A nanobody against a helical site on Clostridium carbonic anhydrase

A tyrosine projects from a helix of Clostridium carbonic anhydrase, its aromatic ring set among polar and charged neighbours. This surface is the target of a nanobody, which is altered here by one or two residues at a time. All structures and outcomes are computed predictions rather than laboratory measurements.

Target sequence: MKSNFAVLLNCMDGRTQLPAINWIRDNFRVKYVDIISEPGIDKVICSEDENFINSLKYKMDISINSHGASTAFVVGHYDCAANKVDKATHLKHIKKSVCIIKKLYKNIEVIGLWINENFEVEKI

Starting nanobody: EVQLVESGGGLVQAGGSLRLSCVASGITISNKAMAWYRQPPGNERDWVATIYLENTIYADSVKGRFTVSRDNAKNTLYLQMNSLEPEDTATYYCWDLLNEIWGQGTLVTVSS

Here is the predicted structure of the unmutated complex.
């Protein structure tokens, strides 16, 4: 593959870290997963808060431009303390977040992930 | 209206130095992730450097030769280019990803 790195935009919830990392490594043949975490990251990206987006751009530039990551993953999950909404609304937040990241980085693949109540990863 | 205006380009011999400026209006750059890009003739734009707060990162091809800095009082981003090589010939742009705004750029030509 062209890159050994992917970038994961995930919730801080510790229950979701290994499920997301393992799924990405299993399905995308990457050695390394750069991690950017924020409580309720799908909701925070959707809010387009200026301070968060600028901090995110800096971290994404390291992953994409310095490490050569070409795929980014945006995660929402069941029982998220920072995004207490139903599944249908979570999926909308994830999809909107994917669109926002695609506008910021036009040359990378951006994929939404949902982690369900059994901590299984579903591609959106 | 947000505008980014680059200046300071010109013709310089290999080994020389130039300092580029990017004056921003309509936004305040002090709390933004700002970047320099360059477009060599007939090629796509390449990332050069990013600055955010006190942190800077550089493309491998320019590390040790180029330095990004910022003057918040003048709302101006700088690129100090030392030990210039013919491969550095390009139009240089400053860039704010959130606003998706490019300036007209400033041409740097490095002759051998």

Residues are numbered sequentially along each chain, not by an antibody convention. The tyrosine is target Y58, and the nanobody meets the surface around it with its three binding loops, CDR1 to CDR3, and part of its framework. Every change is in the nanobody. Each variant is made from and compared with the incumbent, the best design so far.

Variant 1. The Y52F variant is predicted to associate with the target less readily than the incumbent. Nanobody Y52, in CDR2, rests against target N54, S55 and Y58. Phenylalanine keeps the ring and drops only the hydroxyl, yet the complex can no longer be modelled with confidence. The hydroxyl may suit these polar surroundings, although no hydrogen bond is identified for it.

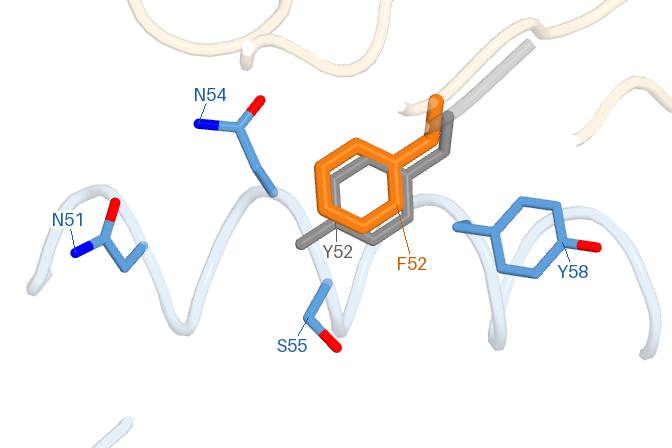
Y52F beside target N54, S55 and Y58, with the old side chain gray, the new one orange and target residues blue. These views use one predicted model apiece and draw its polar contacts as dashes; the text goes by what most predictions agree on, which may be fewer bonds.

Variant 2. Against the target, the N31L/K32N form is predicted to perform worse. In CDR1, N31 only grazes target N51 and N54, while K32 lies against target N54 and forms a salt bridge with target E50. The changes put a hydrophobic group by polar residues and remove a positive charge. Either could matter, and no reliable pose emerges to separate them.

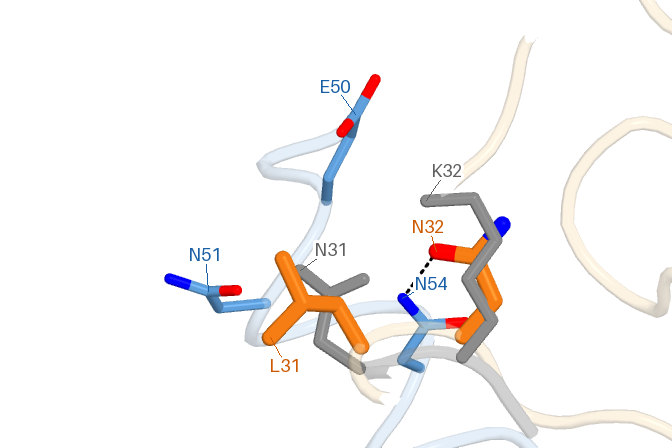
N31L and K32N with target E50, N51 and N54.

Variant 3. The Y52T variant is expected to bind far worse. Threonine has a hydroxyl but is much too short to cover target N54, S55 and Y58 as tyrosine does, and the binding geometry becomes uncertain. Since phenylalanine costs less, the ring probably supplies much of this position's value.

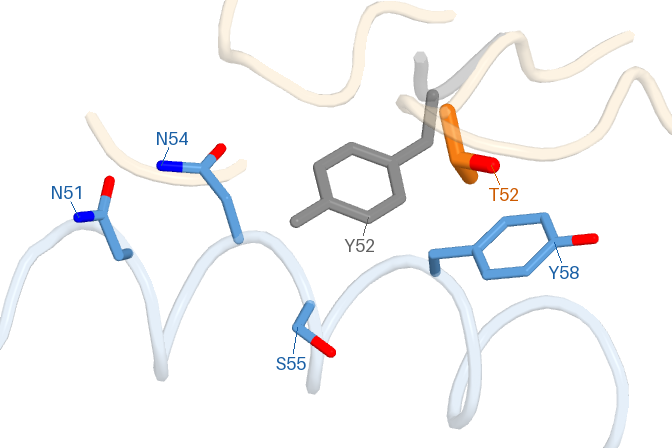
Y52T, laid onto the earlier design's pose, near target N54, S55 and Y58.

Variant 4. With K32S and L97M, the nanobody is predicted to associate less readily. Serine cannot reproduce the K32 salt bridge to target E50. In CDR3, L97 contacts target K57 and Y105, and methionine replaces it with a longer, more flexible chain. The model finds no dependable arrangement, and the loss cannot be assigned to either change.

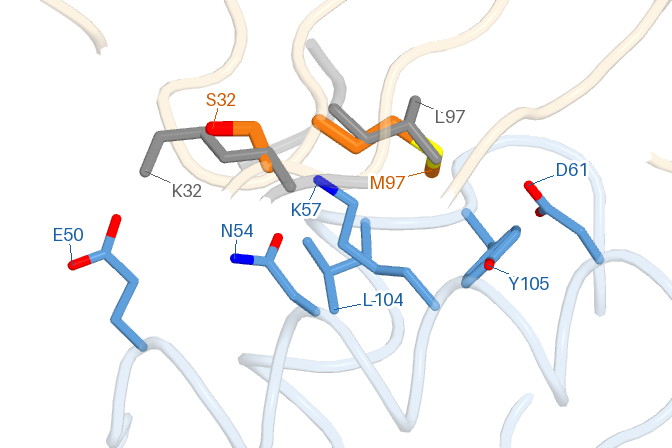
K32S and L97M with target E50, N54, K57 and Y105.

Variant 5. The A33V/T50Y form performs far worse in the prediction. A33, in CDR1, makes a backbone hydrogen bond to target N54 and sits against target K57. T50, in CDR2, hydrogen-bonds to target D61. Both small residues become larger, so crowding is a plausible cause, though the pose is too uncertain to show it.

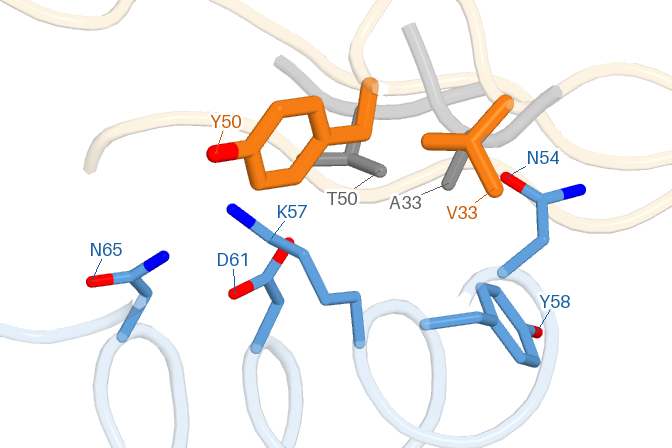
A33V and T50Y with target N54, K57 and D61.

Variant 6. The Y52P/D96S variant is computed to bind far worse, with no well-defined pose. Proline removes the ring that meets target N54, S55 and Y58, and it constrains the CDR2 backbone. D96, in CDR3, has no persistent target contact but might help shape its loop. The result agrees with the other replacements of Y52, without isolating this one.

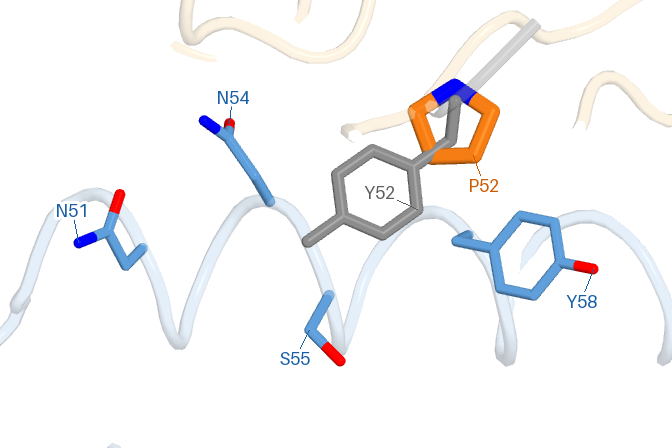
Y52P near target N54, S55 and Y58.

Variant 7. The L97V variant is predicted to associate more readily, and it becomes the incumbent. Leucine touches target K57 and Y105, whereas valine keeps K57, gives up Y105 and gains target I53, N54 and L104. Nanobody framework residue Y37 also acquires a hydrogen bond to target K57. The shorter side chain appears to let CDR3 settle closer against a partly hydrophobic patch.

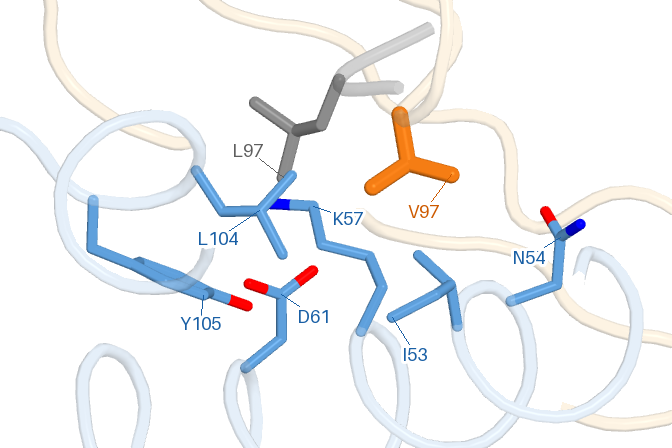
L97V among target I53, N54, K57, L104 and Y105.

Variant 8. The L98I/E100Q form is predicted to perform far better, and both CDR3 changes are carried forward. Isoleucine retains leucine's contacts with target E50 and I53 and adds target N54. Position 100 shifts from target K103 to target L104, a hydrophobic neighbour that may accept neutral glutamine more easily than charged glutamate. The two contributions are not separated. Meanwhile, the salt bridge between nanobody K32 and target E50 disappears, so it is evidently dispensable in this design.

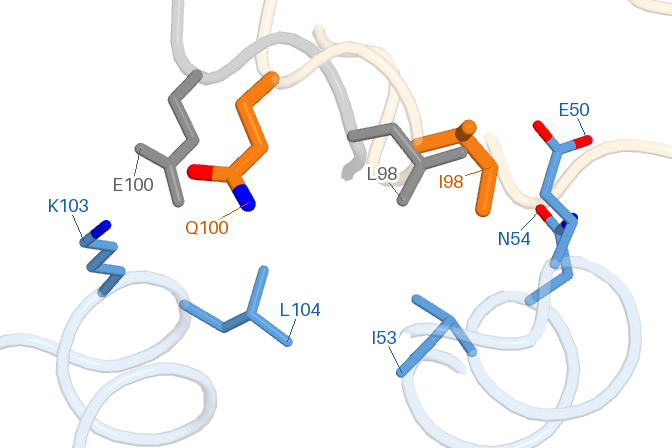
L98I and E100Q with target E50, I53, N54, K103 and L104.

Variant 9. The T50N/Y58L variant is expected to bind far worse. Nanobody Y58 in CDR2, distinct from the target's Y58, makes no lasting contact across the interface, while T50 supplies the hydrogen bond to target D61. Asparagine is also polar but has a different reach and geometry. That mismatch, or lost internal support from the tyrosine, may explain why no trustworthy pose is found.

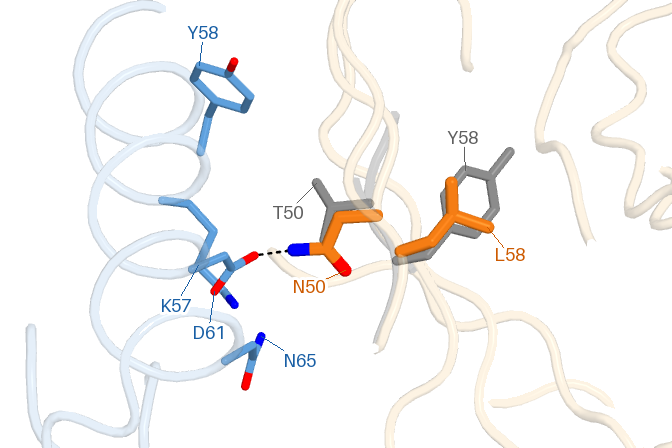
Nanobody changes T50N and Y58L with target K57, Y58, D61 and N65.

Variant 10. Carrying A33N and N55M, the nanobody is predicted to associate far less readily. A33 lies against target N54 and K57, close enough for its backbone to bond with the former, and N55 in CDR2 rests on target Y58. Both replacements are larger, and the complex is poorly defined. Asparagine may not fit where a methyl group does, but methionine could share the cost.

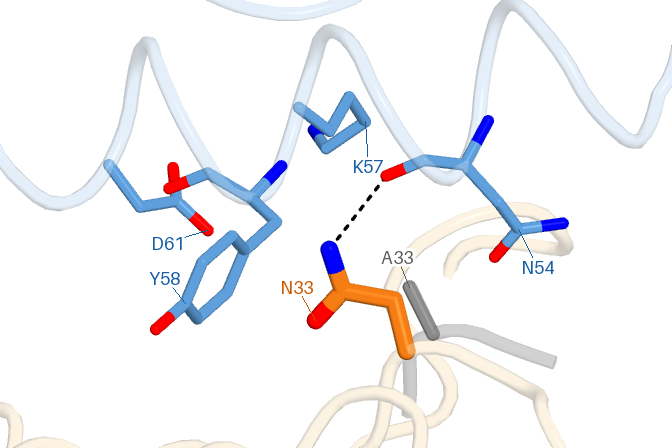
A33N near target N54, K57, Y58 and D61.

Variant 11. Against the target, the T50R/V97Y form is computed to perform far worse. Arginine could in principle pair with target D61, but it is much longer than the threonine bonded there. Tyrosine brings a large ring to the space valine fills among target I53, N54, K57 and L104. No convincing pose results, and overpacking at either position is a reasonable inference.

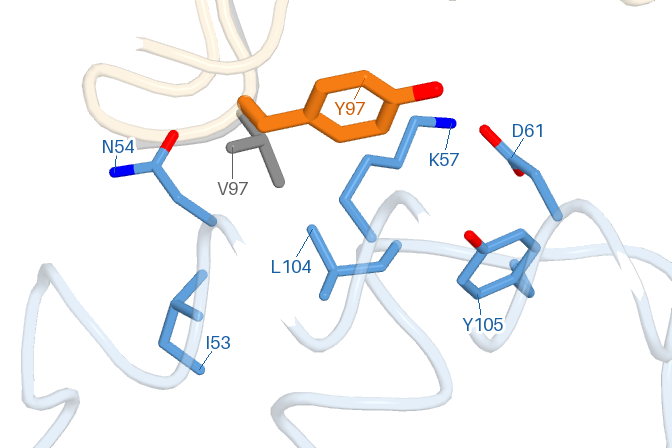
V97Y, laid onto the earlier design's pose, among target I53, N54, K57 and L104.

Variant 12. The A35R variant binds far worse in the prediction. A35, at the end of CDR1, only brushes target K57. Arginine adds bulk and a positive charge near that lysine, and either may account for the model's failure to settle on a pose. A light contact need not mean spare room.

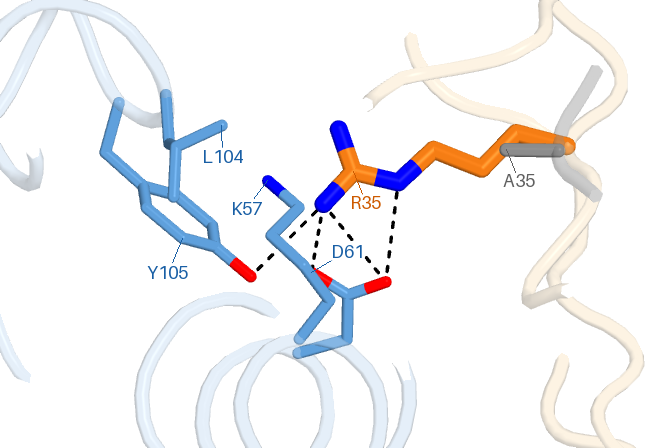
A35R near target K57, D61, L104 and Y105.

Variant 13. The V97T variant is predicted to associate less readily. Threonine has nearly the shape of valine, with a hydroxyl in place of one methyl. It keeps target K57 but loses target I53, N54 and L104. Nanobody W95 and Q100 also part from target L104, and framework W47 from target D61. Small size alone is thus insufficient, and position 97 appears to need a nonpolar surface too.

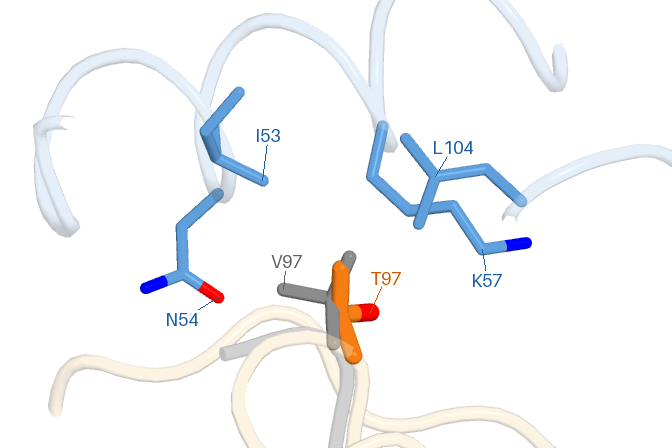
V97T with target I53, N54, K57 and L104.

Variant 14. The L53K/N99S form is predicted to perform better, and it takes over as the incumbent. Neither nanobody position 53 in CDR2 nor position 99 in CDR3 holds a steady target contact, before or after. The contacts therefore do not explain the gain, although an indirect effect on loop shape or surface charge is possible.

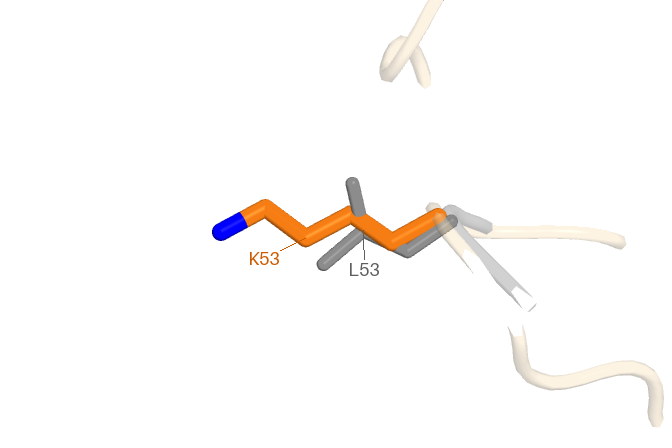
L53K, with no target residue close enough to be drawn.

Variant 15. The A33M/A35G variant is expected to bind far worse, and its placement on the target is uncertain. Methionine puts a long chain where A33 closely approaches target N54 and K57. Glycine removes the methyl that skims target K57 and makes the backbone more flexible. Crowding at one position, loosening at the other, or both could be responsible.

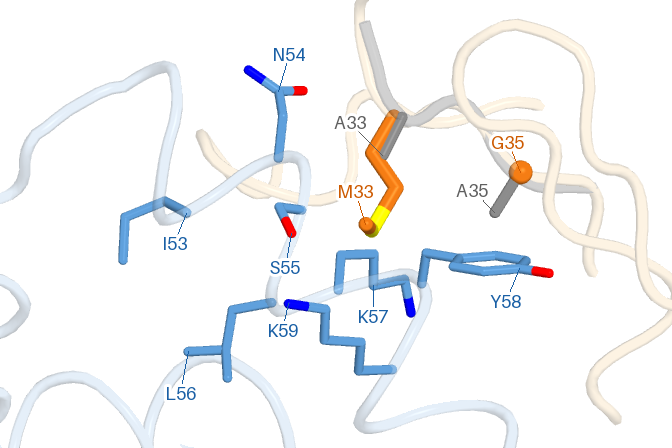
A33M and A35G, laid onto the earlier design's pose, beside target N54, K57 and Y58.

Variant 16. With A33V and N55Y, the nanobody is predicted to associate far less readily. Valine preserves the backbone bond to target N54 and the packing on target N54 and K57, and it also reaches target Y58. Nanobody Y55 contacts that same ring, as asparagine did. Elsewhere, however, nanobody K32 loses target N54, W47 loses target D61 and V97 loses target I53. The added bulk seems to hold local contacts while displacing others.

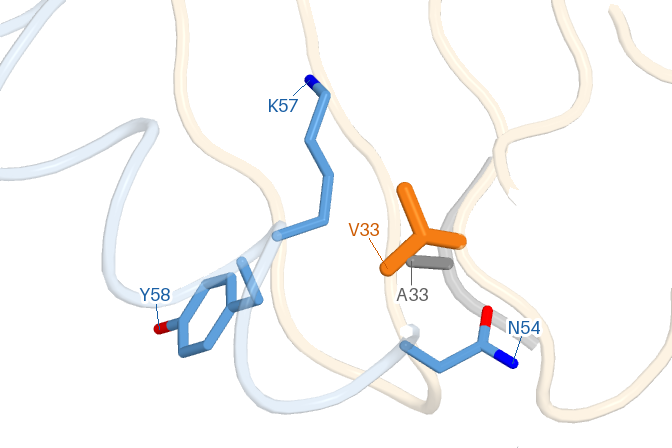
A33V with target N54, K57 and Y58.

Variant 17. The N55I/I98L form performs worse in the prediction. Isoleucine at nanobody position 55 still meets target Y58, and the restored leucine at 98 still meets target E50, I53 and N54. The partners are unchanged, so they do not explain the decline. The result is compatible with a preference for isoleucine at 98, but N55I could equally be the cause.

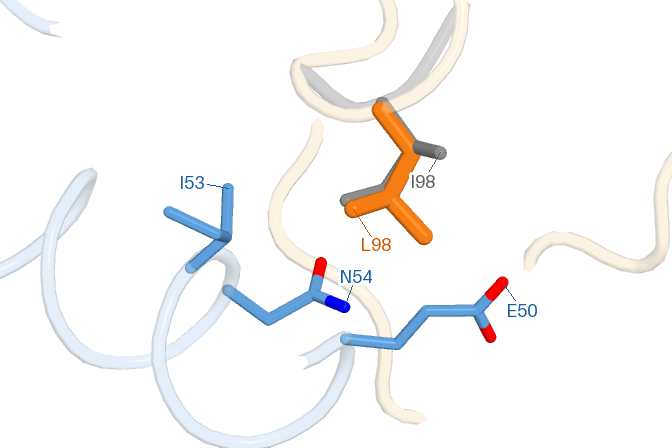
I98L against target E50, I53 and N54.

Variant 18. The T50G variant is computed to bind worse. Glycine has no side chain, so the hydrogen bond to target D61 goes and no stable contact replaces it. This single change supports a real contribution from threonine in the model, probably through its hydroxyl, though added backbone flexibility may also count.

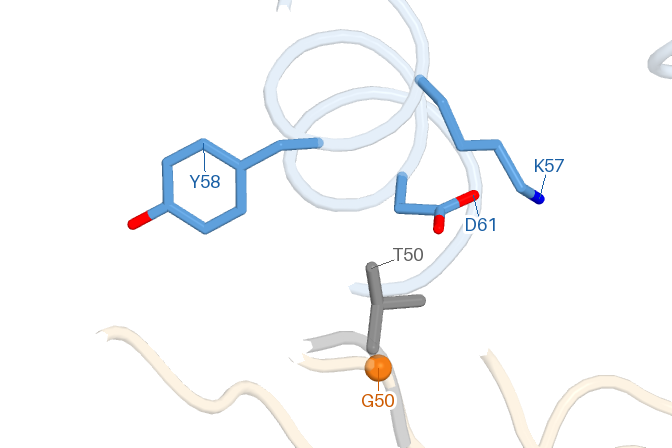
T50G near target K57, Y58 and D61.

The best design overall is variant 14, which carries L53K, L97V, L98I, N99S and E100Q. It has a confidently modelled interface and is predicted to bind far better than the starting nanobody.

Final nanobody: EVQLVESGGGLVQAGGSLRLSCVASGITISNKAMAWYRQPPGNERDWVATIYKENTIYADSVKGRFTVSRDNAKNTLYLQMNSLEPEDTATYYCWDVISQIWGQGTLVTVSS

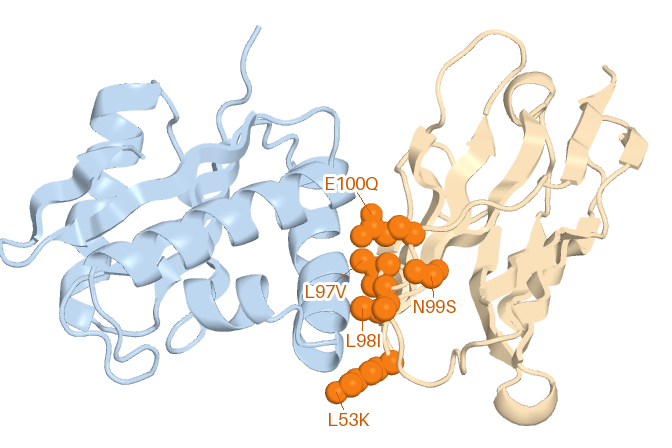
The whole final complex, with the target pale blue, the nanobody pale orange and side chains that differ from the start as orange spheres.

The predictions favor a nanobody that fits closely along the helix bearing target N54, K57, Y58 and D61. In CDR2, they favor tyrosine at position 52, where both ring and hydroxyl appear useful, and threonine at 50 to hydrogen-bond with target D61. Nanobody N55 and I57 help cover target Y58, while framework Y37 bonds to target K57 and W47 lies on target D61 and N65.

In CDR3, the preference is for compact, branched hydrophobic side chains near target I53 and L104. Valine at 97 has the most direct support, while isoleucine at 98 and glutamine at 100 are favored as a pair. In CDR1, alanine is the safest choice at 33 and 35, although position 33 is only ever changed alongside another.

The predictions argue against removing the ring at nanobody position 52, making 97 polar, or placing arginine at 35, and combinations that enlarge 33 or 50 consistently fare far worse. On this evidence, the target is best served by small, well-fitted side chains around one retained CDR2 tyrosine.